Stepwise mutation of a minibinder against a bacterial PIN domain-containing protein

Target sequence: MKYFLDTHALLWYLFDSENLSRTAKEIINNEFCYYSKVSLWEIAIKQARNLLQYKNSIQDIIDACREEEFAELLVSGQSLELIKNLPDIHSDPFDRLLITMAQENNLTIVTKDTKIPLYDVKTVW

Starting binder, 70 residues: MSRALRKLVGKLRRKGRAAAIRDDLSRAEQREVFLPSMEEFARDARAEGASGREIRRIIRAVMRANGLAR

The site on the PIN domain-containing protein combined aromatic and aliphatic residues (Y13, L14, F15, Y54) with acidic ones (D16, D60, E67, E68) and polar neighbours such as N30 and Q53. All structures and binding outcomes were computed predictions, and none was measured experimentally.

The starting binder presented its first helix to this site. Binder K7 hydrogen-bonded to target N30, R13 rested against target E67, R14 engaged target Y13 and E68, and K15 paired with target D16. Binder R17 spanned target L14, F15, A64, E67 and E68, while I21 lay against target F15 and Y54. Each step mutated the parent sequence, meaning the best design up to that point.

Step 1 changed A to S at position 18, in the first helix. The verdict was a binder predicted to be about equivalent. The alanine had only grazed target F15 and D16, whereas the serine hydroxyl formed a hydrogen bond to the backbone of target F15. That bond brought no evident advantage, and the parent sequence was kept.

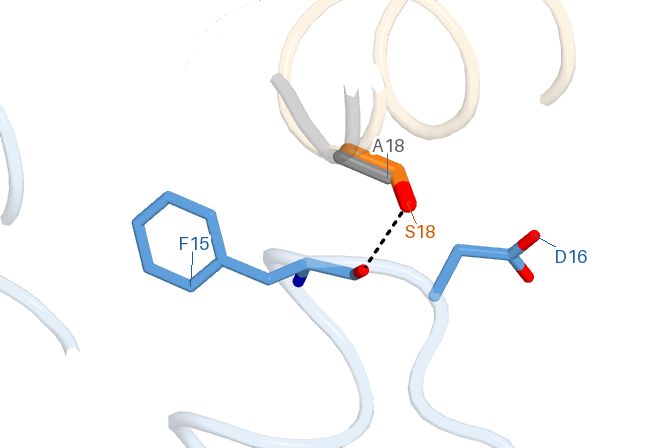
A to S at position 18, with the old side chain in gray, the new one in orange and target F15 and D16 in blue. Throughout, dashed lines are the polar contacts of just the one model drawn; the text follows the consensus of the predictions, so the two can differ.

In step 2, owing to R to I at position 14, the predicted interaction was severely undermined. The arginine had hydrogen-bonded to target Y13 and formed a salt bridge with target E68, lying against both. Isoleucine can supply neither polar interaction, which probably explains why the variant had no reliably modelled placement. It was discarded.

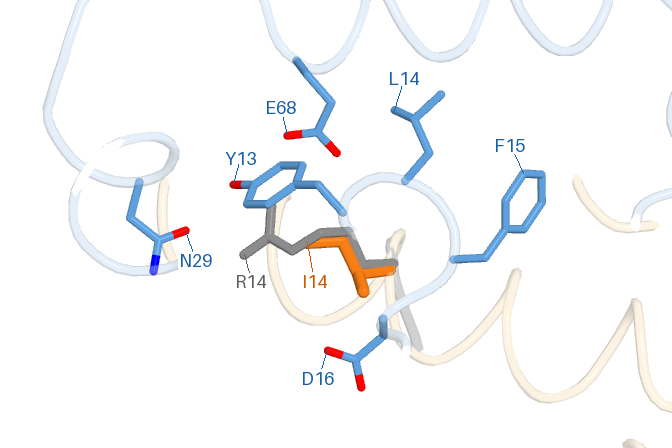
R to I at position 14, overlaid on the parent pose, near target Y13, L14 and E68.

Step 3 evaluated K to Q at position 7, G to R at position 10, R to N at position 13 and K to R at position 15, and predicted binding was looser than for the parent sequence. The original first-helix residues had contacted target N30, E68 (faintly), E67 and D16, respectively. The variant's arrangement was too uncertain to assign new contacts, no single mutation could be blamed, and none was kept.

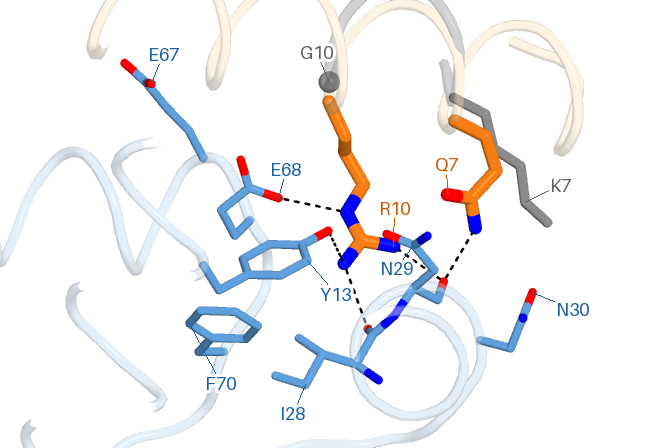
G to R at position 10 and K to Q at position 7, with target N29, N30, E67 and E68.

Step 4 combined A to S at position 4, K to R at position 7, S to T at position 26 and M to L at position 63. The computed verdict was a roughly equivalent binder. Arginine, also long and basic, preserved the lysine's hydrogen bond to target N30. The other positions, in the first helix, a loop and the third helix, had no persistent target contact before or after. The parent sequence stood.

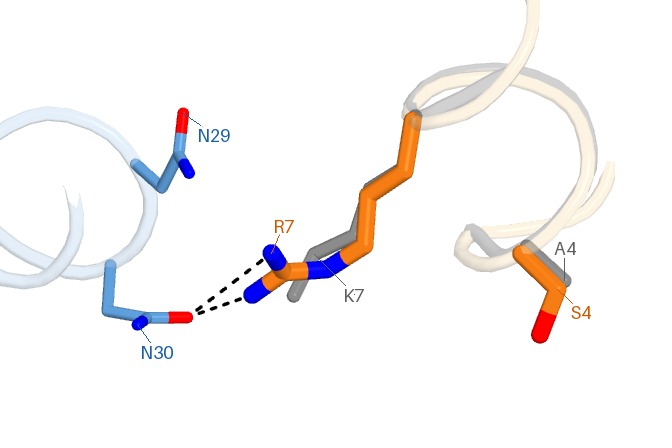
K to R at position 7 and A to S at position 4, with target N29 and N30.

With K to W at position 7 and I to Y at position 21 in step 5, the modelled interaction was undermined. Large aromatic rings replaced the lysine bonded to target N30 and the isoleucine seated against target F15 and Y54, and no dependable binding geometry emerged. Either ring may have fitted poorly, and both were dropped.

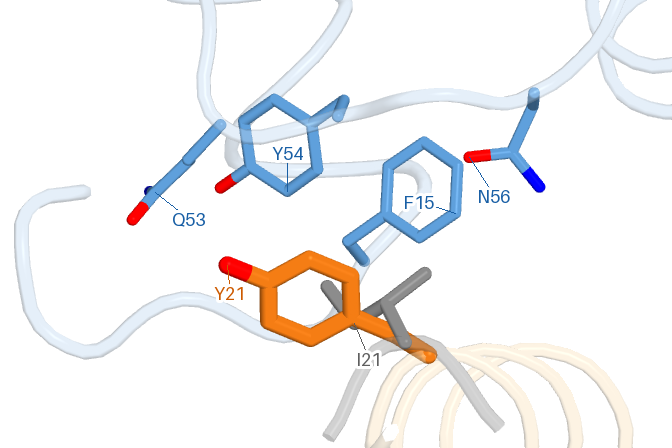
I to Y at position 21, with target F15, Q53, Y54 and N56.

Step 6 tested R to E at position 57 and A to K at position 65, both in the third helix, and the result was predicted to bind more tightly. Neither original residue had held a steady contact with the target, nor did the new E57. Binder K65, however, formed salt bridges with target D63 and E67. A positive charge reaching this acidic patch was a plausible cause, although the mutations were not separated. Both entered the parent sequence.

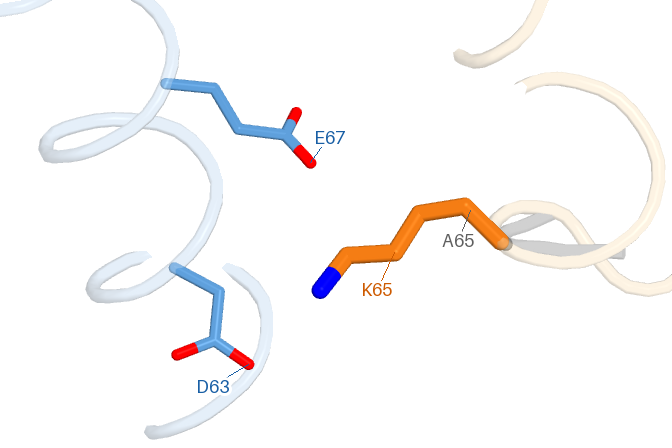
A to K at position 65, with target D63 and E67.

Step 7 introduced R to K at position 3 and R to F at position 13. The prediction was a greatly impaired binder, which was set aside. Binder R3 had no regular partner, but R13 had lain against target E67, where an uncharged phenyl ring would be expected to suit less well than arginine. This remained an inference, since the mutations came together and the complex could not be modelled with confidence.

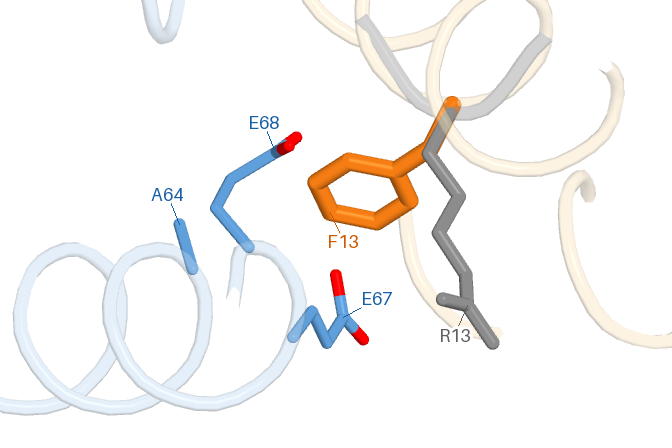
R to F at position 13, overlaid on the parent pose, near target A64, E67 and E68.

In step 8, R to E at position 3, R to K at position 13, R to M at position 14 and R to H at position 17 sharply weakened the predicted interaction. Binder R14 and R17 had supplied hydrogen bonds to target Y13 and the L14 backbone, and salt bridges to the target's E67 and E68 pair. The variant found no convincing placement, perhaps because so much positive charge had left the helix facing those glutamates. It was not retained.

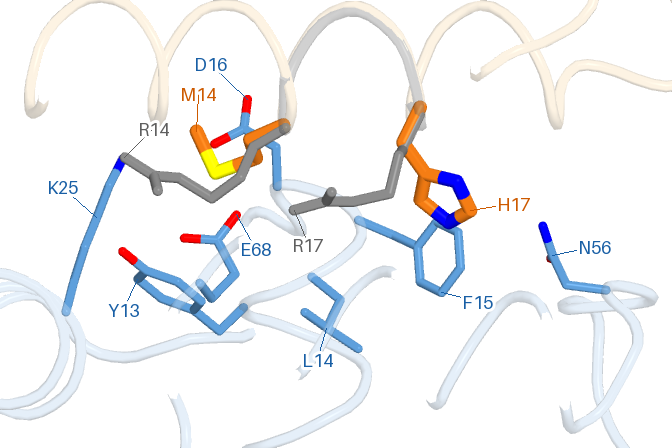
R to H at position 17 and R to M at position 14, overlaid on the parent pose, near target Y13, L14, F15 and E68.

Under evaluation in step 9 were G to H at position 10 and R to Y at position 13, and computed binding was far looser. The glycine had brushed target E68 and the arginine had leaned on target E67. Rings on successive helical turns may have crowded these glutamates, but the model was too uncertain to show this. The parent sequence was unchanged.

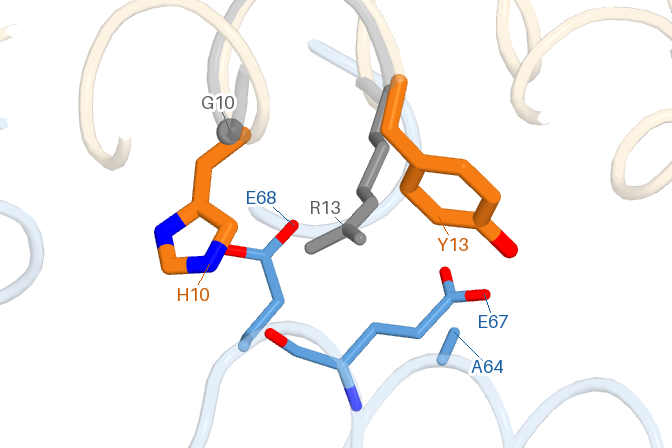
G to H at position 10 and R to Y at position 13, overlaid on the parent pose, near target A64, E67 and E68.

Step 10 made R to K at position 13 and R to K at position 14. The verdict was a severe predicted impairment, and the pair was rejected. Charge was conserved, yet no trustworthy interface replaced the arginine contacts with target Y13, E67 and E68. At one or both positions, the site therefore seemed to need the longer reach or the flat, hydrogen-bonding guanidinium group of arginine.

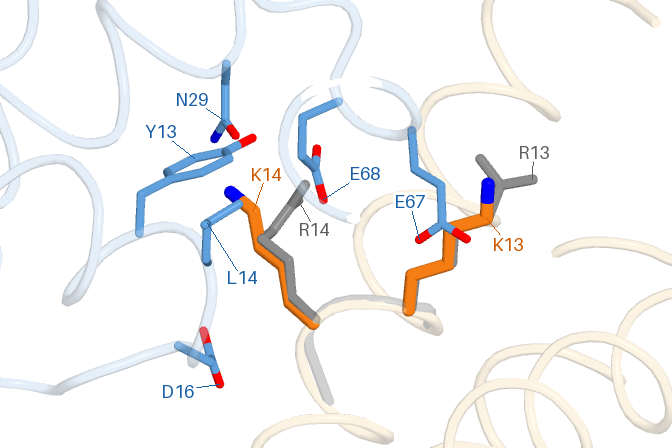
R to K at positions 13 and 14, overlaid on the parent pose, near target Y13, L14, E67 and E68.

As a result of I to M at position 21 in step 11, the modelled interaction was weakened. Methionine kept the contacts with target F15 and Y54 and also reached target Q53, so the contacts alone did not explain the decline. The compact, branched isoleucine may have fitted the aromatic surface better than a longer side chain, and it was retained.

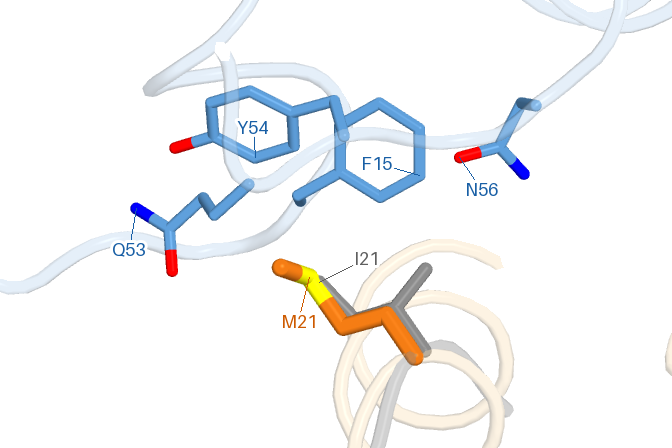
I to M at position 21, with target F15, Q53, Y54 and N56.

Step 12 examined R to Y at position 3, R to N at position 14, R to F at position 17 and K to T at position 65, giving a binder expected to hold the target far more loosely. Binder R14, R17 and K65 had all formed salt bridges within the target's D63, E67 and E68 cluster, which neutral replacements cannot do. That collective loss was a likely cause, though no credible bound arrangement was available to inspect. Nothing was carried forward.

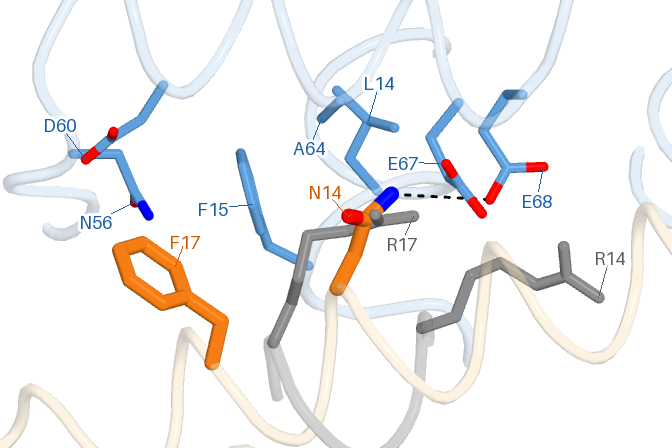
R to N at position 14 and R to F at position 17, with target L14, F15, E67 and E68.

Step 13 changed G to N at position 10. The computed verdict was a greatly improved binder, and it became the parent sequence. Where glycine had scarcely reached target E68, asparagine settled against it and hydrogen-bonded to the backbone of target E67. Elsewhere, binder R13 gained a salt bridge with target E67, R14 met target L14, and I21 met target Q53. Binder K7 lost its bond to target N30, R14 its packing against target E68, and R17 its packing against target L14. The small amide appeared to provide an anchor around which neighbouring contacts adjusted.

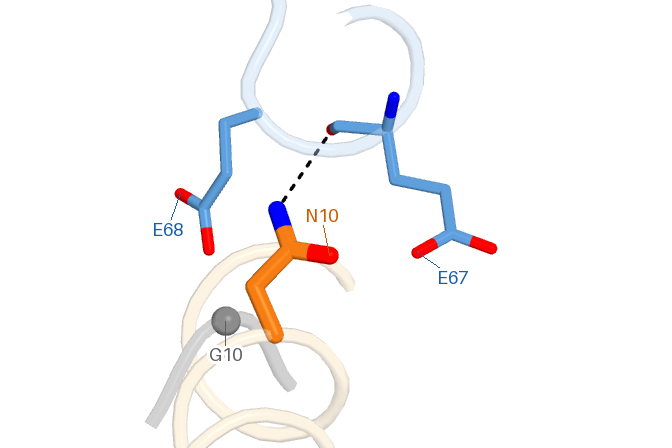
G to N at position 10, with target E67 and E68.

In step 14, because of R to V at position 17, the predicted interaction was greatly undermined. The arginine had bonded to the backbone of target L14, lain against target F15 and paired with target E67. Short, nonpolar valine presumably could not span these groups, and the variant's position on the target was left unresolved. Binder R17 stayed.

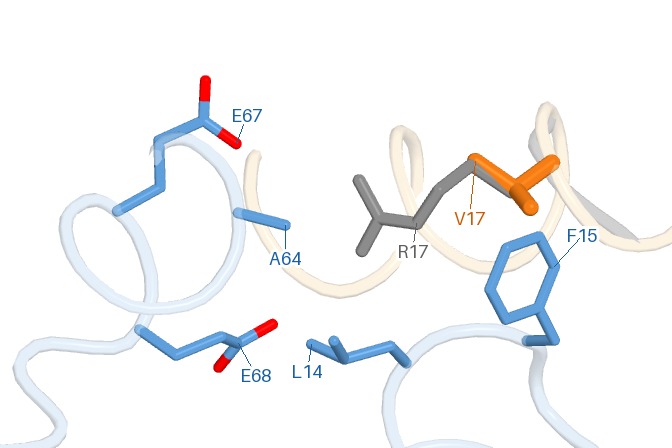
R to V at position 17, overlaid on the parent pose, near target L14, F15, E67 and E68.

Step 15 assessed A to S at position 18, D to L at position 44, R to E at position 53 and R to E at position 60, and predicted binding was tighter than for the parent sequence. Binder S18 again replaced a glancing contact with a hydrogen bond to the backbone of target F15. Position 44 in the second helix and positions 53 and 60 in the third made no lasting target contact in either form. Since serine alone had made little difference in an earlier background, the contacts did not settle the source of the gain. All four mutations were adopted.

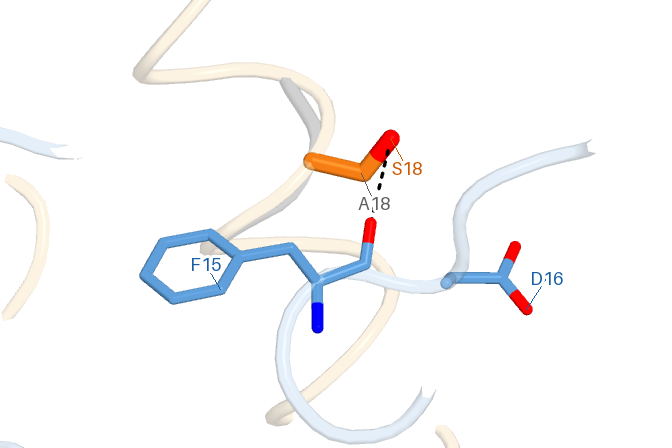
A to S at position 18, with target F15 and D16.

Step 16 introduced A to P at position 69. The prediction was an essentially equivalent binder. Neither residue engaged the target consistently from this loop near the C terminus, where the restricted backbone of proline probably had little to disturb. The parent sequence kept its alanine.

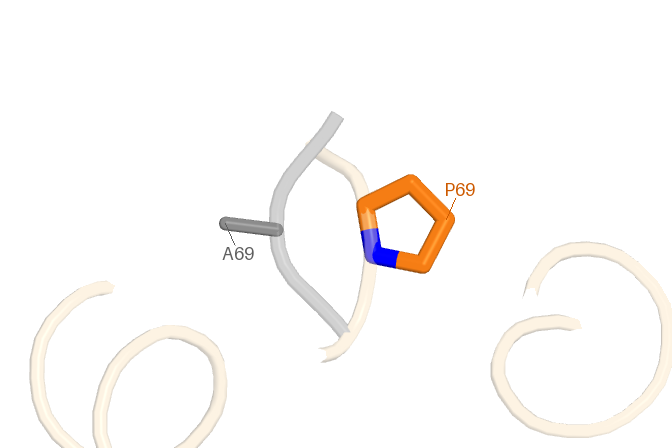
A to P at position 69, with no target residue near enough to be drawn.

Following I to Y at position 21 in step 17, the computed interaction was weakened. Tyrosine stayed against target Q53 and Y54 and added a hydrogen bond to the former, but gave up target F15. Methionine had also fared worse while keeping that contact, so the size and branched shape of isoleucine offered the more consistent explanation. The mutation was not kept.

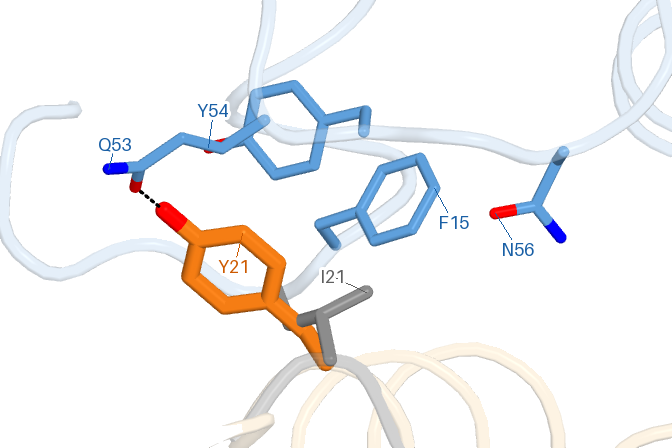
I to Y at position 21, with target F15, Q53, Y54 and N56.

Step 18 evaluated R to N at position 14, R to V at position 17, I to H at position 21 and K to S at position 65, and modelled binding was far looser. The binder sat differently, with N14 contacting target L14, F15 and N56, V17 touching target D60, and H21 reaching target K55 and D60. These contacts apparently did not compensate for those lost, including the salt bridges from binder R14 to target E68 and from binder K65 to target D60, its partner by this stage. The variant was discarded.

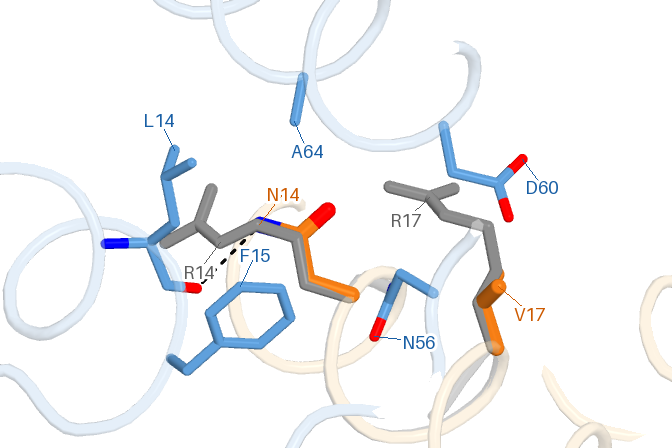
R to N at position 14 and R to V at position 17, with the parent overlaid on the variant's pose, near target L14, F15, N56 and D60.

Step 19 changed S to G at position 18. The verdict was a binder predicted to be greatly impaired, and serine was retained. The hydrogen bond to target F15 disappeared and the binder shifted, leaving glycine skimming target K55 and N56. Binder R3 and K7 picked up contacts with target N29, and K7 with target Y13, while N10 lost target E67 and E68 and R13 no longer rested on target E67. Alanine had been tolerated without the hydrogen bond, so the likelier cause was glycine's flexibility within a helix or its lack of a side chain.

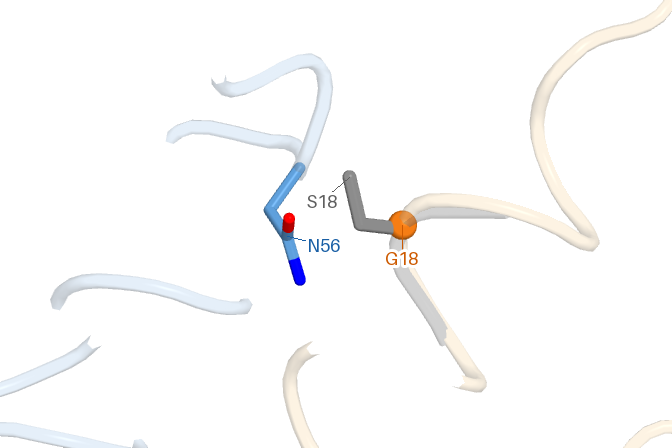
S to G at position 18, with the parent overlaid on the variant's pose, near target N56.

The best design overall came from step 15 and was predicted to bind far better than the starting binder, with a confidently modelled interface. It carried the new residues N10, S18, L44, E53, E57, E60 and K65.

Final binder sequence: MSRALRKLVNKLRRKGRSAAIRDDLSRAEQREVFLPSMEEFARLARAEGASGEEIREIIEAVMRKNGLAR

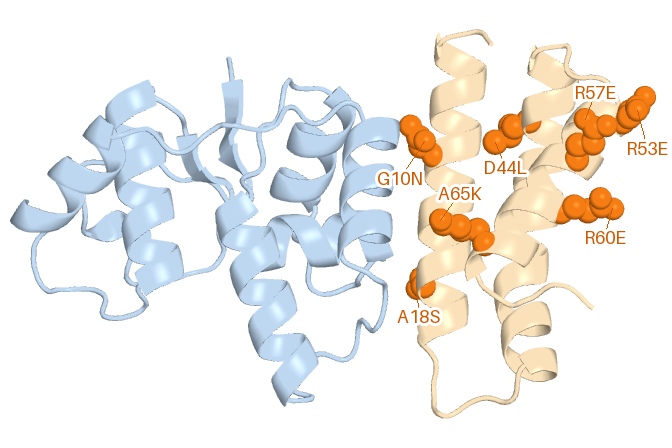
The whole final complex, with the target in pale blue, the binder in pale orange and side chains that differ from the start as orange spheres.

The predictions favored an interface carried by the binder's first helix. The clearest preferences were for asparagine at position 10, bonding to the backbone of target E67; arginine at 14, joining target Y13, L14 and E68; and arginine at 17, meeting target F15 and the L14 backbone. They also favored serine or alanine at 18 beside target F15, and compact, hydrophobic isoleucine at 21 against target F15, Q53 and Y54. Binder R13, K15 and K65 supplied positive partners for target E67, D16 and D60, respectively, although none was tested alone.

The predictions disfavored replacing binder R14 or R17, exchanging R13 and R14 together for lysine, placing glycine at 18, and placing methionine or tyrosine at 21. Aromatic residues at 13 also fared badly, though only combinations were tried. Added contacts were not enough in themselves, and predicted binding was best when side-chain shape and hydrogen bonding, as well as charge, suited this acidic and aromatic surface.